Redesigning a minibinder against a Bacillales glutathione peroxidase

The target, a glutathione peroxidase from Bacillales: MKHTFYDLSAQDADGDHFQMNELEGKVVLIVNTASECGFNSQLNELEKLYKKYNDIGLEILAFPSNNFMNQEPCSATEARDAYSSQHGVSYKVMEKTDVKGEHIHPLFKYLTEGKSGLITNSIKWNFTKFLVTREGKVVKRYPPQKSPLDIEEDVKKYLAG

The starting minibinder: NLVSEIIEALEMMMQFLEAILLMLQEMSQNNGGDDDDIEKIVEIVLEMADMLQEEYDYFQAQQ

The predicted pose of the binder on its target:
Amino acid sequence: MKHTFYDLSAQDADGDHFQMNELEGKVVLIVNTASECGFNSQLNELEKLYKKYNDIGLEILAFPSNNFMNQEPCSATEARDAYSSQHGVSYKVMEKTDVKGEHIHPLFKYLTEGKSGLITNSIKWNFTKFLVTREGKVVKRYPPQKSPLDIEEDVKKYLAG
Amino acid sequence: NLVSEIIEALEMMMQFLEAILLMLQEMSQNNGGDDDDIEKIVEIVLEMADMLQEEYDYFQAQQ
């Protein structure tokens, strides 16, 4: 039996516990990120969405990950500081996280599982994105080249309910 | 040594694939929304990147 999204937890960049049920009622965009990736301008685009929609229920969780070409070598706090200083990020930066492989974080295992509970669509690169409804249902996955600004219409749709 | 040379070659190949993905992002943004063919190419490139990343992880574990 699969756990609901709200039963899951992670740590933030400071190592403090964060339960996903704190996000009930919000549309959530979850992204695996890397400061040294060629797609890092997407960090700025995510900030544009966050500023525009946070007040009406959008939350963004960025999970730094070193799983792809060692493009996130530093700590989670160093990644958050770089994201803030270089890309203007004000949305939440989480713990440095494994998004594939034997030590995959339970949240990312949940996001990549099919109906059977087996991983059916592993994350293959930095800046893979997942959209979660106000009720905690994962409804969309976006590949790395899909810019965050191209997701805006889906975000508006699910914010409206 | 041979393992380190293989790792360096894998790094270079994955860097080329990332560059291709960035070009595909730019093409998608320039083409005004019809990107079905671009998405198919992205899927192929991501499968190649996945295979190379698996080999990279394997050889990194040999060091």
């Amino acid at each position: 039996m699969k756990h609901t999204f709200y039963d899951l937890s992670a740590q933030d960049a400071d190592g403090d516990h964060f339960q996903m049920n704190e996000l009930e009622g919000k549309v959530v965009l979850i992204v695996n990120t890397a400061s040294e990736c060629g797609f890092n301008s997407q960090l700025n685009e995510l900030e544009k969405l966050y500023k525009k929609y946070n007040d009406i229920g959008l939350e963004i969780l960025a999970f730094p990950s070193n799983n792809f070409m060692n493009q996130e070598p530093c700590s989670a706090t160093e990644a958050r500081d770089a994201y803030s200083s270089q890309h203007g990020v004000s949305y939440k930066v989480m713990e440095k996280t494994d998004v594939k492989g034997e030590h995959i974080h339970p949240l990312f295992k949940y996001l990549t599982e099919g109906k059977s509970g087996l991983i059916t669509n592993s994350i293959k690169w930095n800046f893979t994105k997942f959209l979660v409804t106000r009720e905690g249902k994962v409804v969309k996955r976006y590949p790395p080249q899909k810019s965050p600004l191209d997701i805006e219409e889906d975000v508006k749709k699910y914010l409206a309910g | 040594n041979l393992v380190s040379e293989i790792i360096e070659a894998l790094e270079m190949m994955m860097q080329f694939l990332e560059a291709i993905l960035l070009m595909l992002q730019e093409m998608s943004q320039n083409n005004g929304g019809d990107d079905d063919d671009i998405e198919k190419i992205v899927e192929i490139v991501l499968e190649m990147a996945d295979m190379l990343q698996e080999e990279y992880d394997y050889f990194q574990a040999q060091q």

The site consists mostly of target loops, which present Phe39, Phe68, Met69 and Trp125 among polar residues such as Lys100, Lys124 and Gln145. The binder lays two helices across them and serves as the first lead. All structures and binding outcomes here are computed, with none measured in the laboratory.

1. Is E18L+L22I+L46I worth making in the binder? Prediction: Probably not; binding is expected to fall sharply. In the current lead, Glu18 hydrogen-bonds to the target's Gly38 backbone, Gln71 and Trp125, while Leu22 and Leu46 rest against target loops. Leucine cannot make those side-chain bonds, but the variant has no reliable placement, so the cause is uncertain.

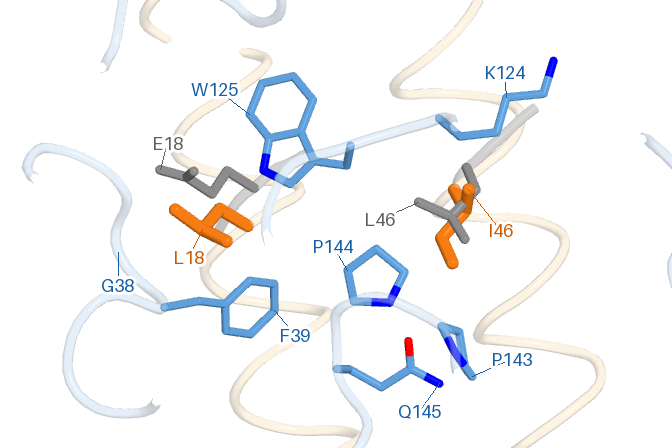
E18L and L46I, with old side chains gray and new ones orange, near target Phe39, Lys124 and Trp125 in blue. Dashes in these pictures mark polar contacts in a single prediction; the text goes by what most predictions agree on, which may be fewer bonds.

2. Where does M14L+V42H belong: stronger binder, weaker binder or no change? Prediction: Weaker binder. The binder's Met14 lies against target Met69, and its Val42 against target Gln145. Either new shape might disturb that fit, but the model cannot settle on how this design sits.

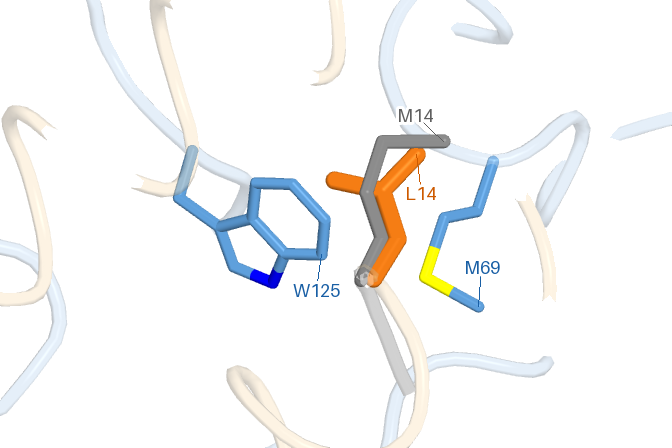
M14L beside target Met69 and Trp125.

3. Does binding drop with Q25L? Prediction: Yes, it drops. Binder Gln25 touches target Phe39 and Gln145 and hydrogen-bonds to target Gln42. A branched, nonpolar leucine may fit this partly polar spot poorly, though its contacts cannot be assigned with confidence.

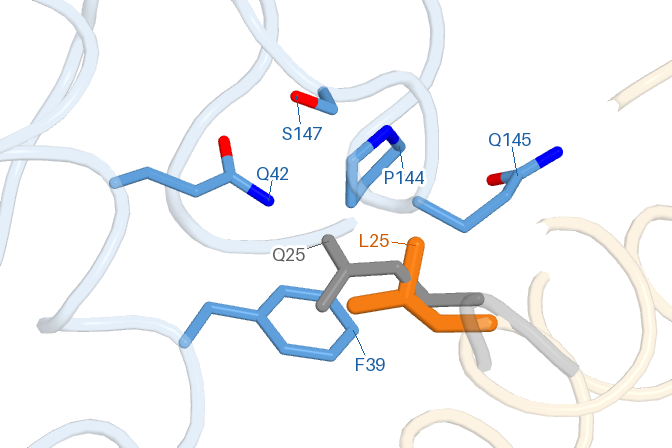
Q25L among target Phe39, Gln42 and Gln145.

4. Is E11R+E18V+L46I bad news for binding? Prediction: Yes, it is bad news. Binder Glu11 only grazes target Met69, so replacing the hydrogen-bonding Glu18 is again a suspect. However, L46I also recurs from design 1, and no dependable structure separates their effects.

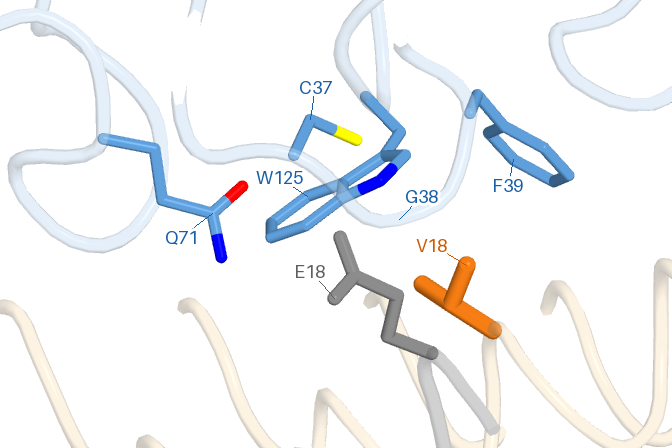
E18V near target Gly38, Gln71 and Trp125.

5. Would E11L+L22A+Q25L pay off? Prediction: Probably not; weaker binding is expected. Alanine shortens the binder side chain covering target Gly38 and Phe39, and Q25L is already unfavorable alone. The bound arrangement is uncertain, leaving each mutation's share unknown.

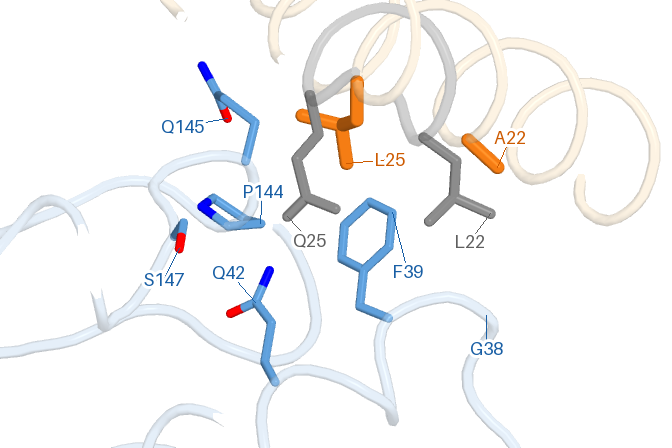
Q25L and L22A facing target Gly38, Phe39 and Gln42.

6. Does L21Y+L22Q+Q53R give a stronger binder, a weaker one or no change? Prediction: A much weaker binder. Binder Leu21 and Leu22 both meet target Phe39, while binder Gln53 bonds to the backbone of target Asn67 and Met69. Added bulk and polarity could upset both patches, but no trustworthy placement emerges.

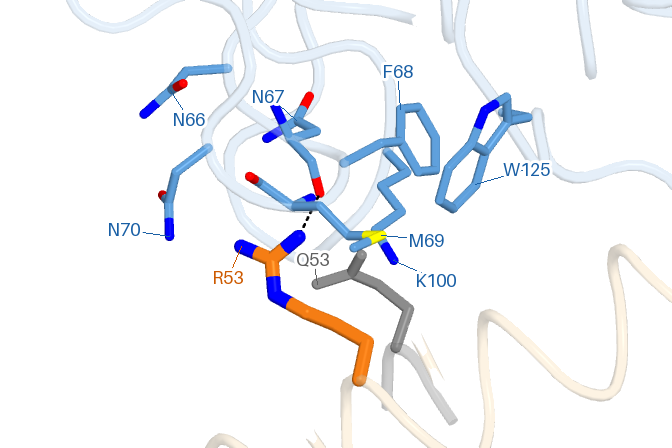
Q53R beside target Asn67, Phe68, Met69 and Lys100.

7. Consider Q53N: does binding drop? Prediction: No, it climbs, and this design becomes the current lead. The shorter amide keeps contact with target Phe68 and adds target Trp125, perhaps fitting these rings better. Yet both backbone hydrogen bonds disappear, as does binder Gln15's contact with target Met69, so the contacts explain the gain only partly.

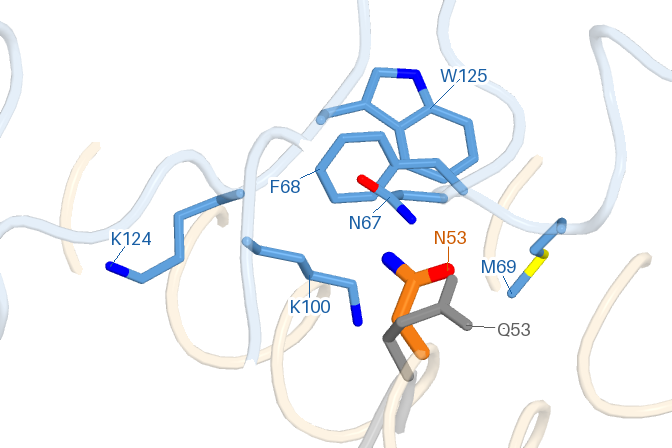
Q53N next to target Phe68 and Trp125.

8. Does Q29R+E47D+A49L spell bad news for binding? Prediction: No, it is good news, and all three mutations join the current lead. Binder Arg29 turns a hydrogen bond with target Asp150 into a salt bridge and also bonds to target Ser147. Binder Asp47 keeps the bridge to target Lys124, and Leu49 reaches target Trp125, which alanine does not. Binder Asn53 also gains a backbone bond to target Asn67. Charge pairing and added nonpolar contact may both help.

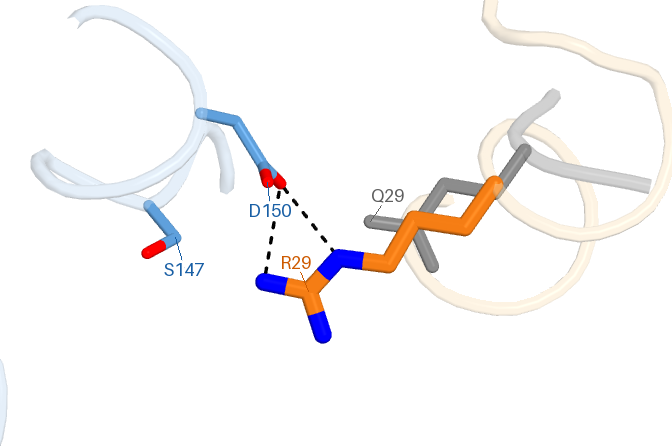
Q29R with target Ser147 and Asp150.

9. Is V42A worthwhile? Prediction: Not for binding; no change is expected, and the current lead stays. Alanine meets target Gln145 as valine does, suggesting that a small side chain suffices. Elsewhere, binder Gln25 gains contacts with target Phe39 and Gln42, while Arg29 loses its bridge to target Asp150.

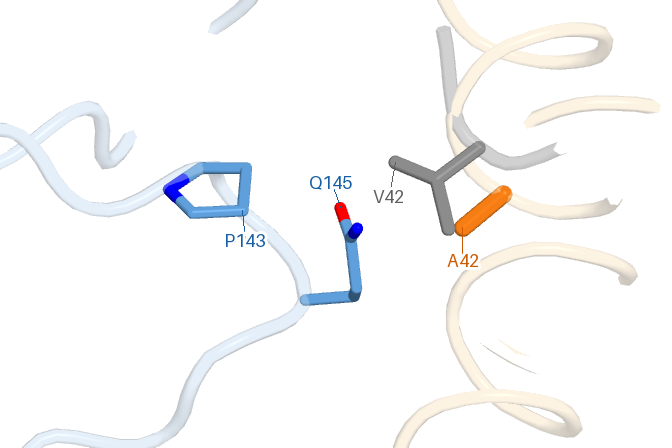
V42A near target Pro143 and Gln145.

10. How does E11S+R29Y sort: stronger, weaker or unchanged? Prediction: Weaker. Binder Tyr29 finds no lasting partner, giving up arginine's links to target Ser147 and Asp150, and Ser11 only brushes target Met69. Losing the positive charge is a plausible cause, although the two mutations are not tested separately.

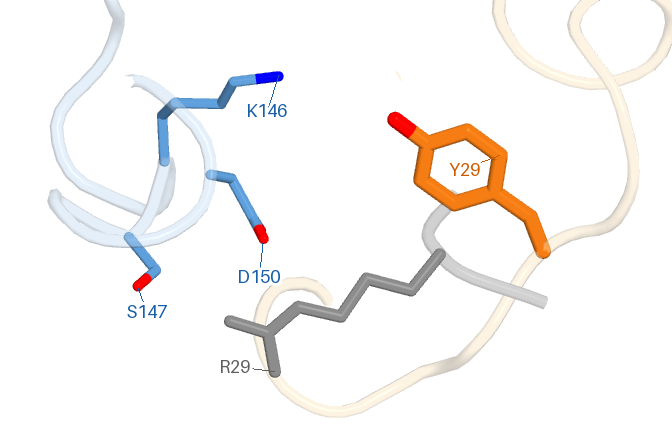
R29Y beside target Lys146, Ser147 and Asp150.

11. Does binding fall with E18A+L22M+D47Y? Prediction: Yes, it falls steeply. Binder Ala18 still touches target Trp125 but cannot hydrogen-bond to it, and Tyr47 trades the salt bridge with target Lys124 for contact with target Ile119. Binder Arg29 and Asn53 also lose polar links. New contacts, including Met22 against target Gly38, apparently cannot compensate.

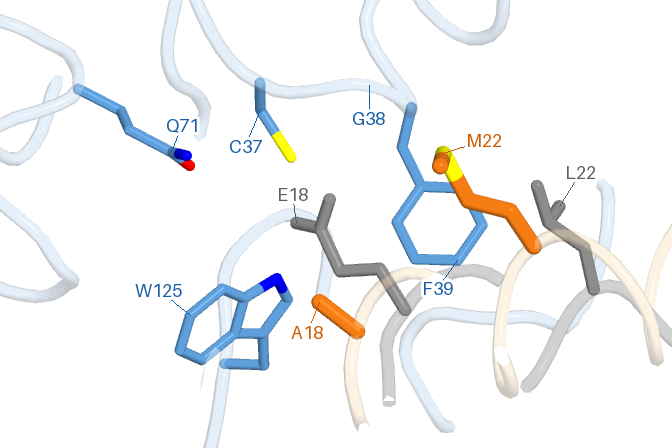
E18A and L22M near target Gly38, Phe39 and Trp125.

12. Would E11A+Q15T+Y56L be bad news for binding? Prediction: Yes, very bad news. The binder's shorter Ala11 and Thr15 scarcely reach target Met69, although Leu56 still rests on it. Binder Asn53 also loses its bond to that residue's backbone and its contact with target Trp125. Together, the mutations may loosen the hold around the Met69 loop.

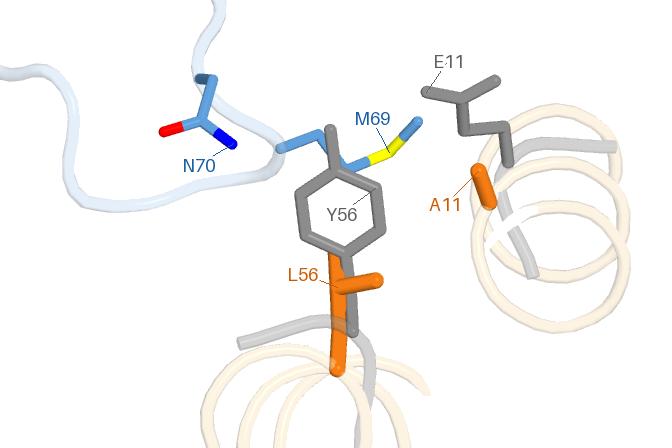
Y56L and E11A around target Met69 and Asn70.

13. Is there anything to gain from L2M+N30R+Q60R? Prediction: Not for binding; little change is expected, so the current lead remains. Binder positions 2 and 30 make no persistent target contact before or after, and position 60 only skims target Asn70. Their place outside the core probably explains the tolerance.

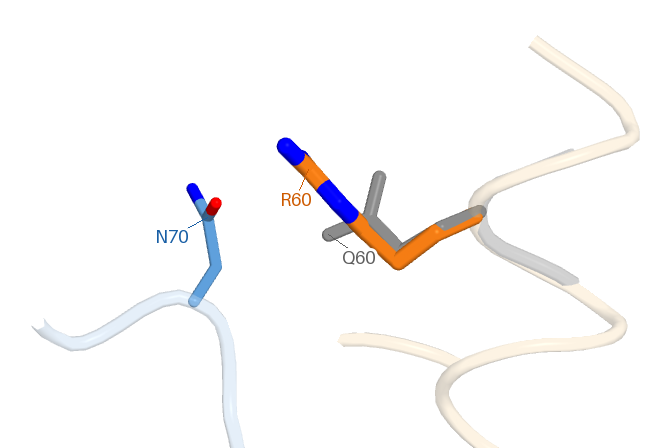
Q60R near target Asn70.

14. Which bin fits R29K+N53Y: stronger binder, weaker binder or no change? Prediction: Weaker binder. Binder Lys29 pairs with target Glu45 in place of Ser147 and Asp150. The bulky Tyr53 leans on target Phe68 and Lys100 but lacks asparagine's backbone bonds, and binder Asp57 loses its bridge to that lysine. Either rearrangement could be costly.

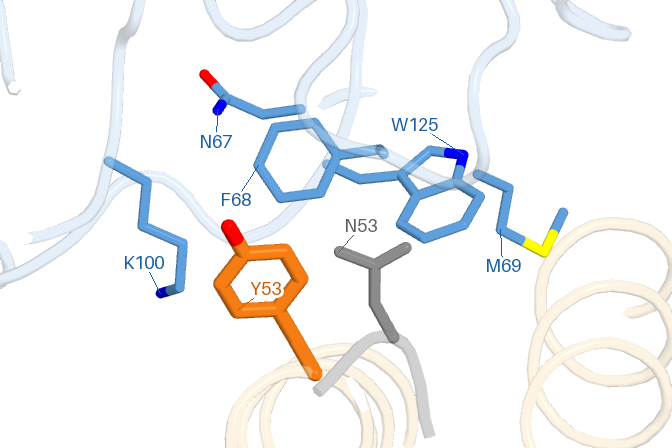
N53Y among target Asn67, Phe68 and Lys100.

15. Take L22V+Q25G+F59Y: does binding drop? Prediction: No, it holds steady, and the current lead is kept. Binder Val22 preserves contact with target Phe39, Gly25 gives up a bond to the target's Gln145 backbone, and Tyr59 stays off the interface. The glutamine at position 25 therefore seems dispensable in this background.

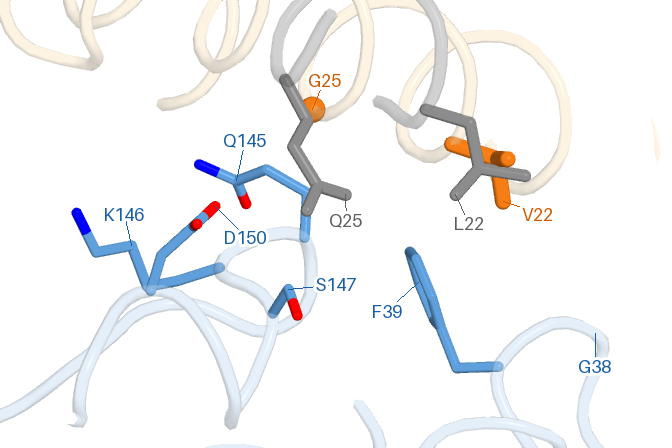
Q25G and L22V near target Phe39 and Gln145.

16. Is S28L+V42A bad news for the interaction? Prediction: No, it is good news, and this design becomes the current lead. Binder Ser28 has no stable partner, whereas Leu28 settles against target Gln145, which Ala42 also touches. Binder Glu18 and Gln25 gain contact with target Phe39. Since V42A alone is neutral in design 9, leucine's longer reach probably supplies the gain, perhaps with alanine's help.

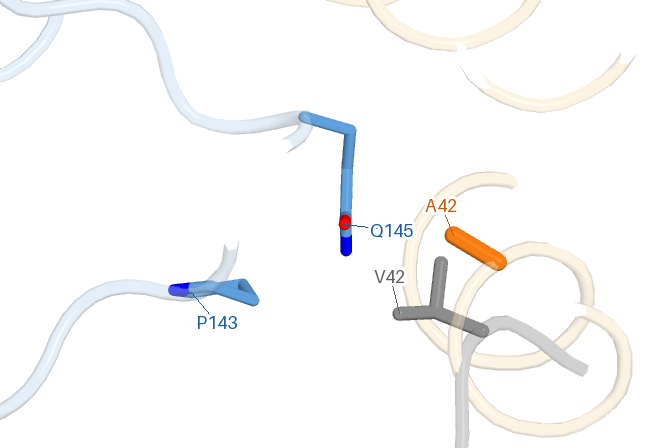
V42A alongside target Pro143 and Gln145.

17. Is E26K worth adding? Prediction: Not for binding; no change is expected, and it is not carried forward. Neither glutamate nor lysine at binder position 26 holds on to the target, which may be why reversing the charge matters so little.

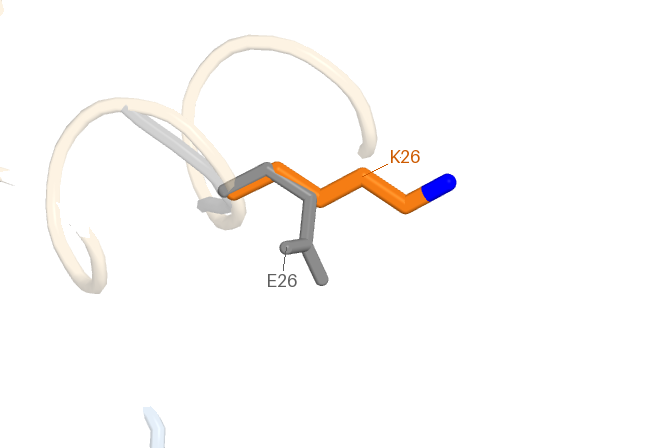
E26K, with no target residue close enough to draw.

18. Is the Q15N+E39M design stronger, weaker or unchanged? Prediction: Unchanged, so the current lead stands. Binder Asn15 largely withdraws from target Met69, while Met39 gains contact with target Pro143. Binder Arg29 also loses its bridge to target Asp150. These shifts may cancel, or each may be minor.

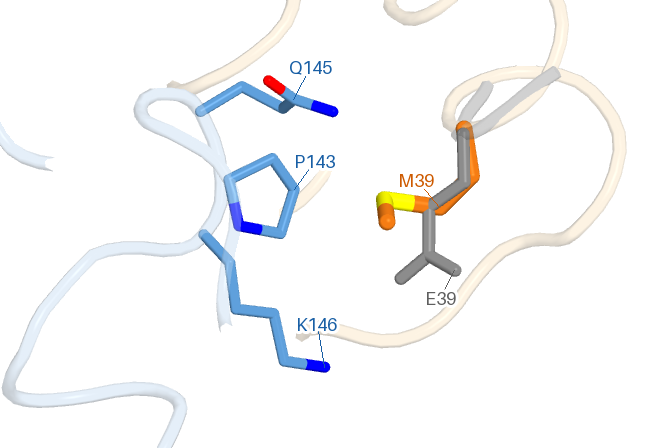
E39M near target Pro143, Gln145 and Lys146.

19. Does L22V+Q25A+E26K lower binding? Prediction: No, it holds steady, and the mutations are not kept. Binder Val22 still covers target Gly38 and Phe39, and Lys26 remains unengaged. Binder Ala25 touches target Phe39 and Gln145 without the bond to target Gln42. This suggests that the earlier Q25L penalty reflects shape more than a missing bond, though the backgrounds differ.

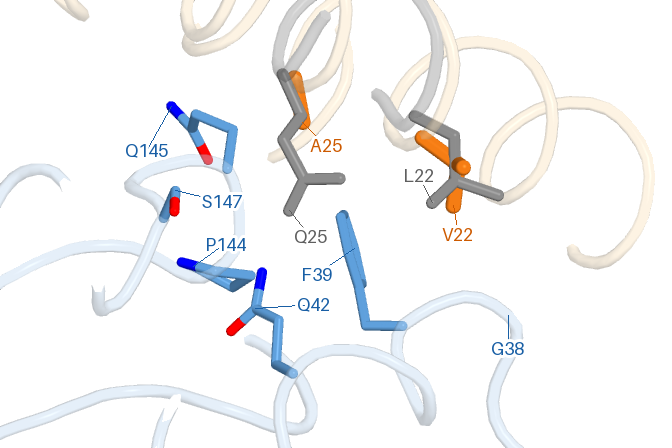
Q25A and L22V facing target Phe39, Gln42 and Gln145.

Design 16 is the best overall, with a confidently modelled interface and far better predicted binding than the start. It carries S28L+Q29R+V42A+E47D+A49L+Q53N.

Its sequence: NLVSEIIEALEMMMQFLEAILLMLQEMLRNNGGDDDDIEKIAEIVLDMLDMLNEEYDYFQAQQ

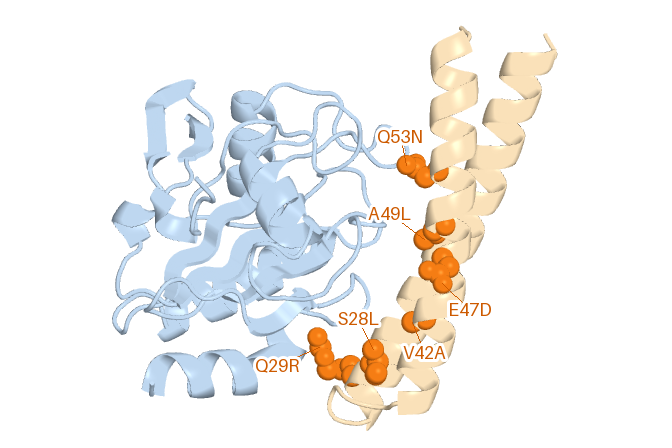
The final complex, with the target pale blue, the binder pale orange and side chains that differ from the start as orange spheres.

For this target, the predictions favor nonpolar cover over its aromatic residues, combined with well-placed polar groups. Binder Leu21 and Leu22 cover target Phe39, Met14 and Leu49 meet target Trp125, and Leu28 extends the interface along target Gln145. Glutamate at binder position 18 bonds to target Gly38 and Trp125, while a compact asparagine at 53 engages the backbone of target Asn67 and Met69. Binder Glu11, Gln15 and Tyr56 help enclose that methionine. Complementary charges complete the fit: binder Arg29 pairs with target Glu45 and Asp150, Asp47 with target Lys124, and Asp57 with target Lys100.

On the binder, the predictions tolerate valine at 22, glycine or alanine at 25, and alanine at 42, but disfavor leucine at 25. On the less direct evidence of combined mutations, they also argue against nonpolar residues at 18, bulky ones at 53, replacing Arg29, and trimming several side chains around the target's Met69 at once.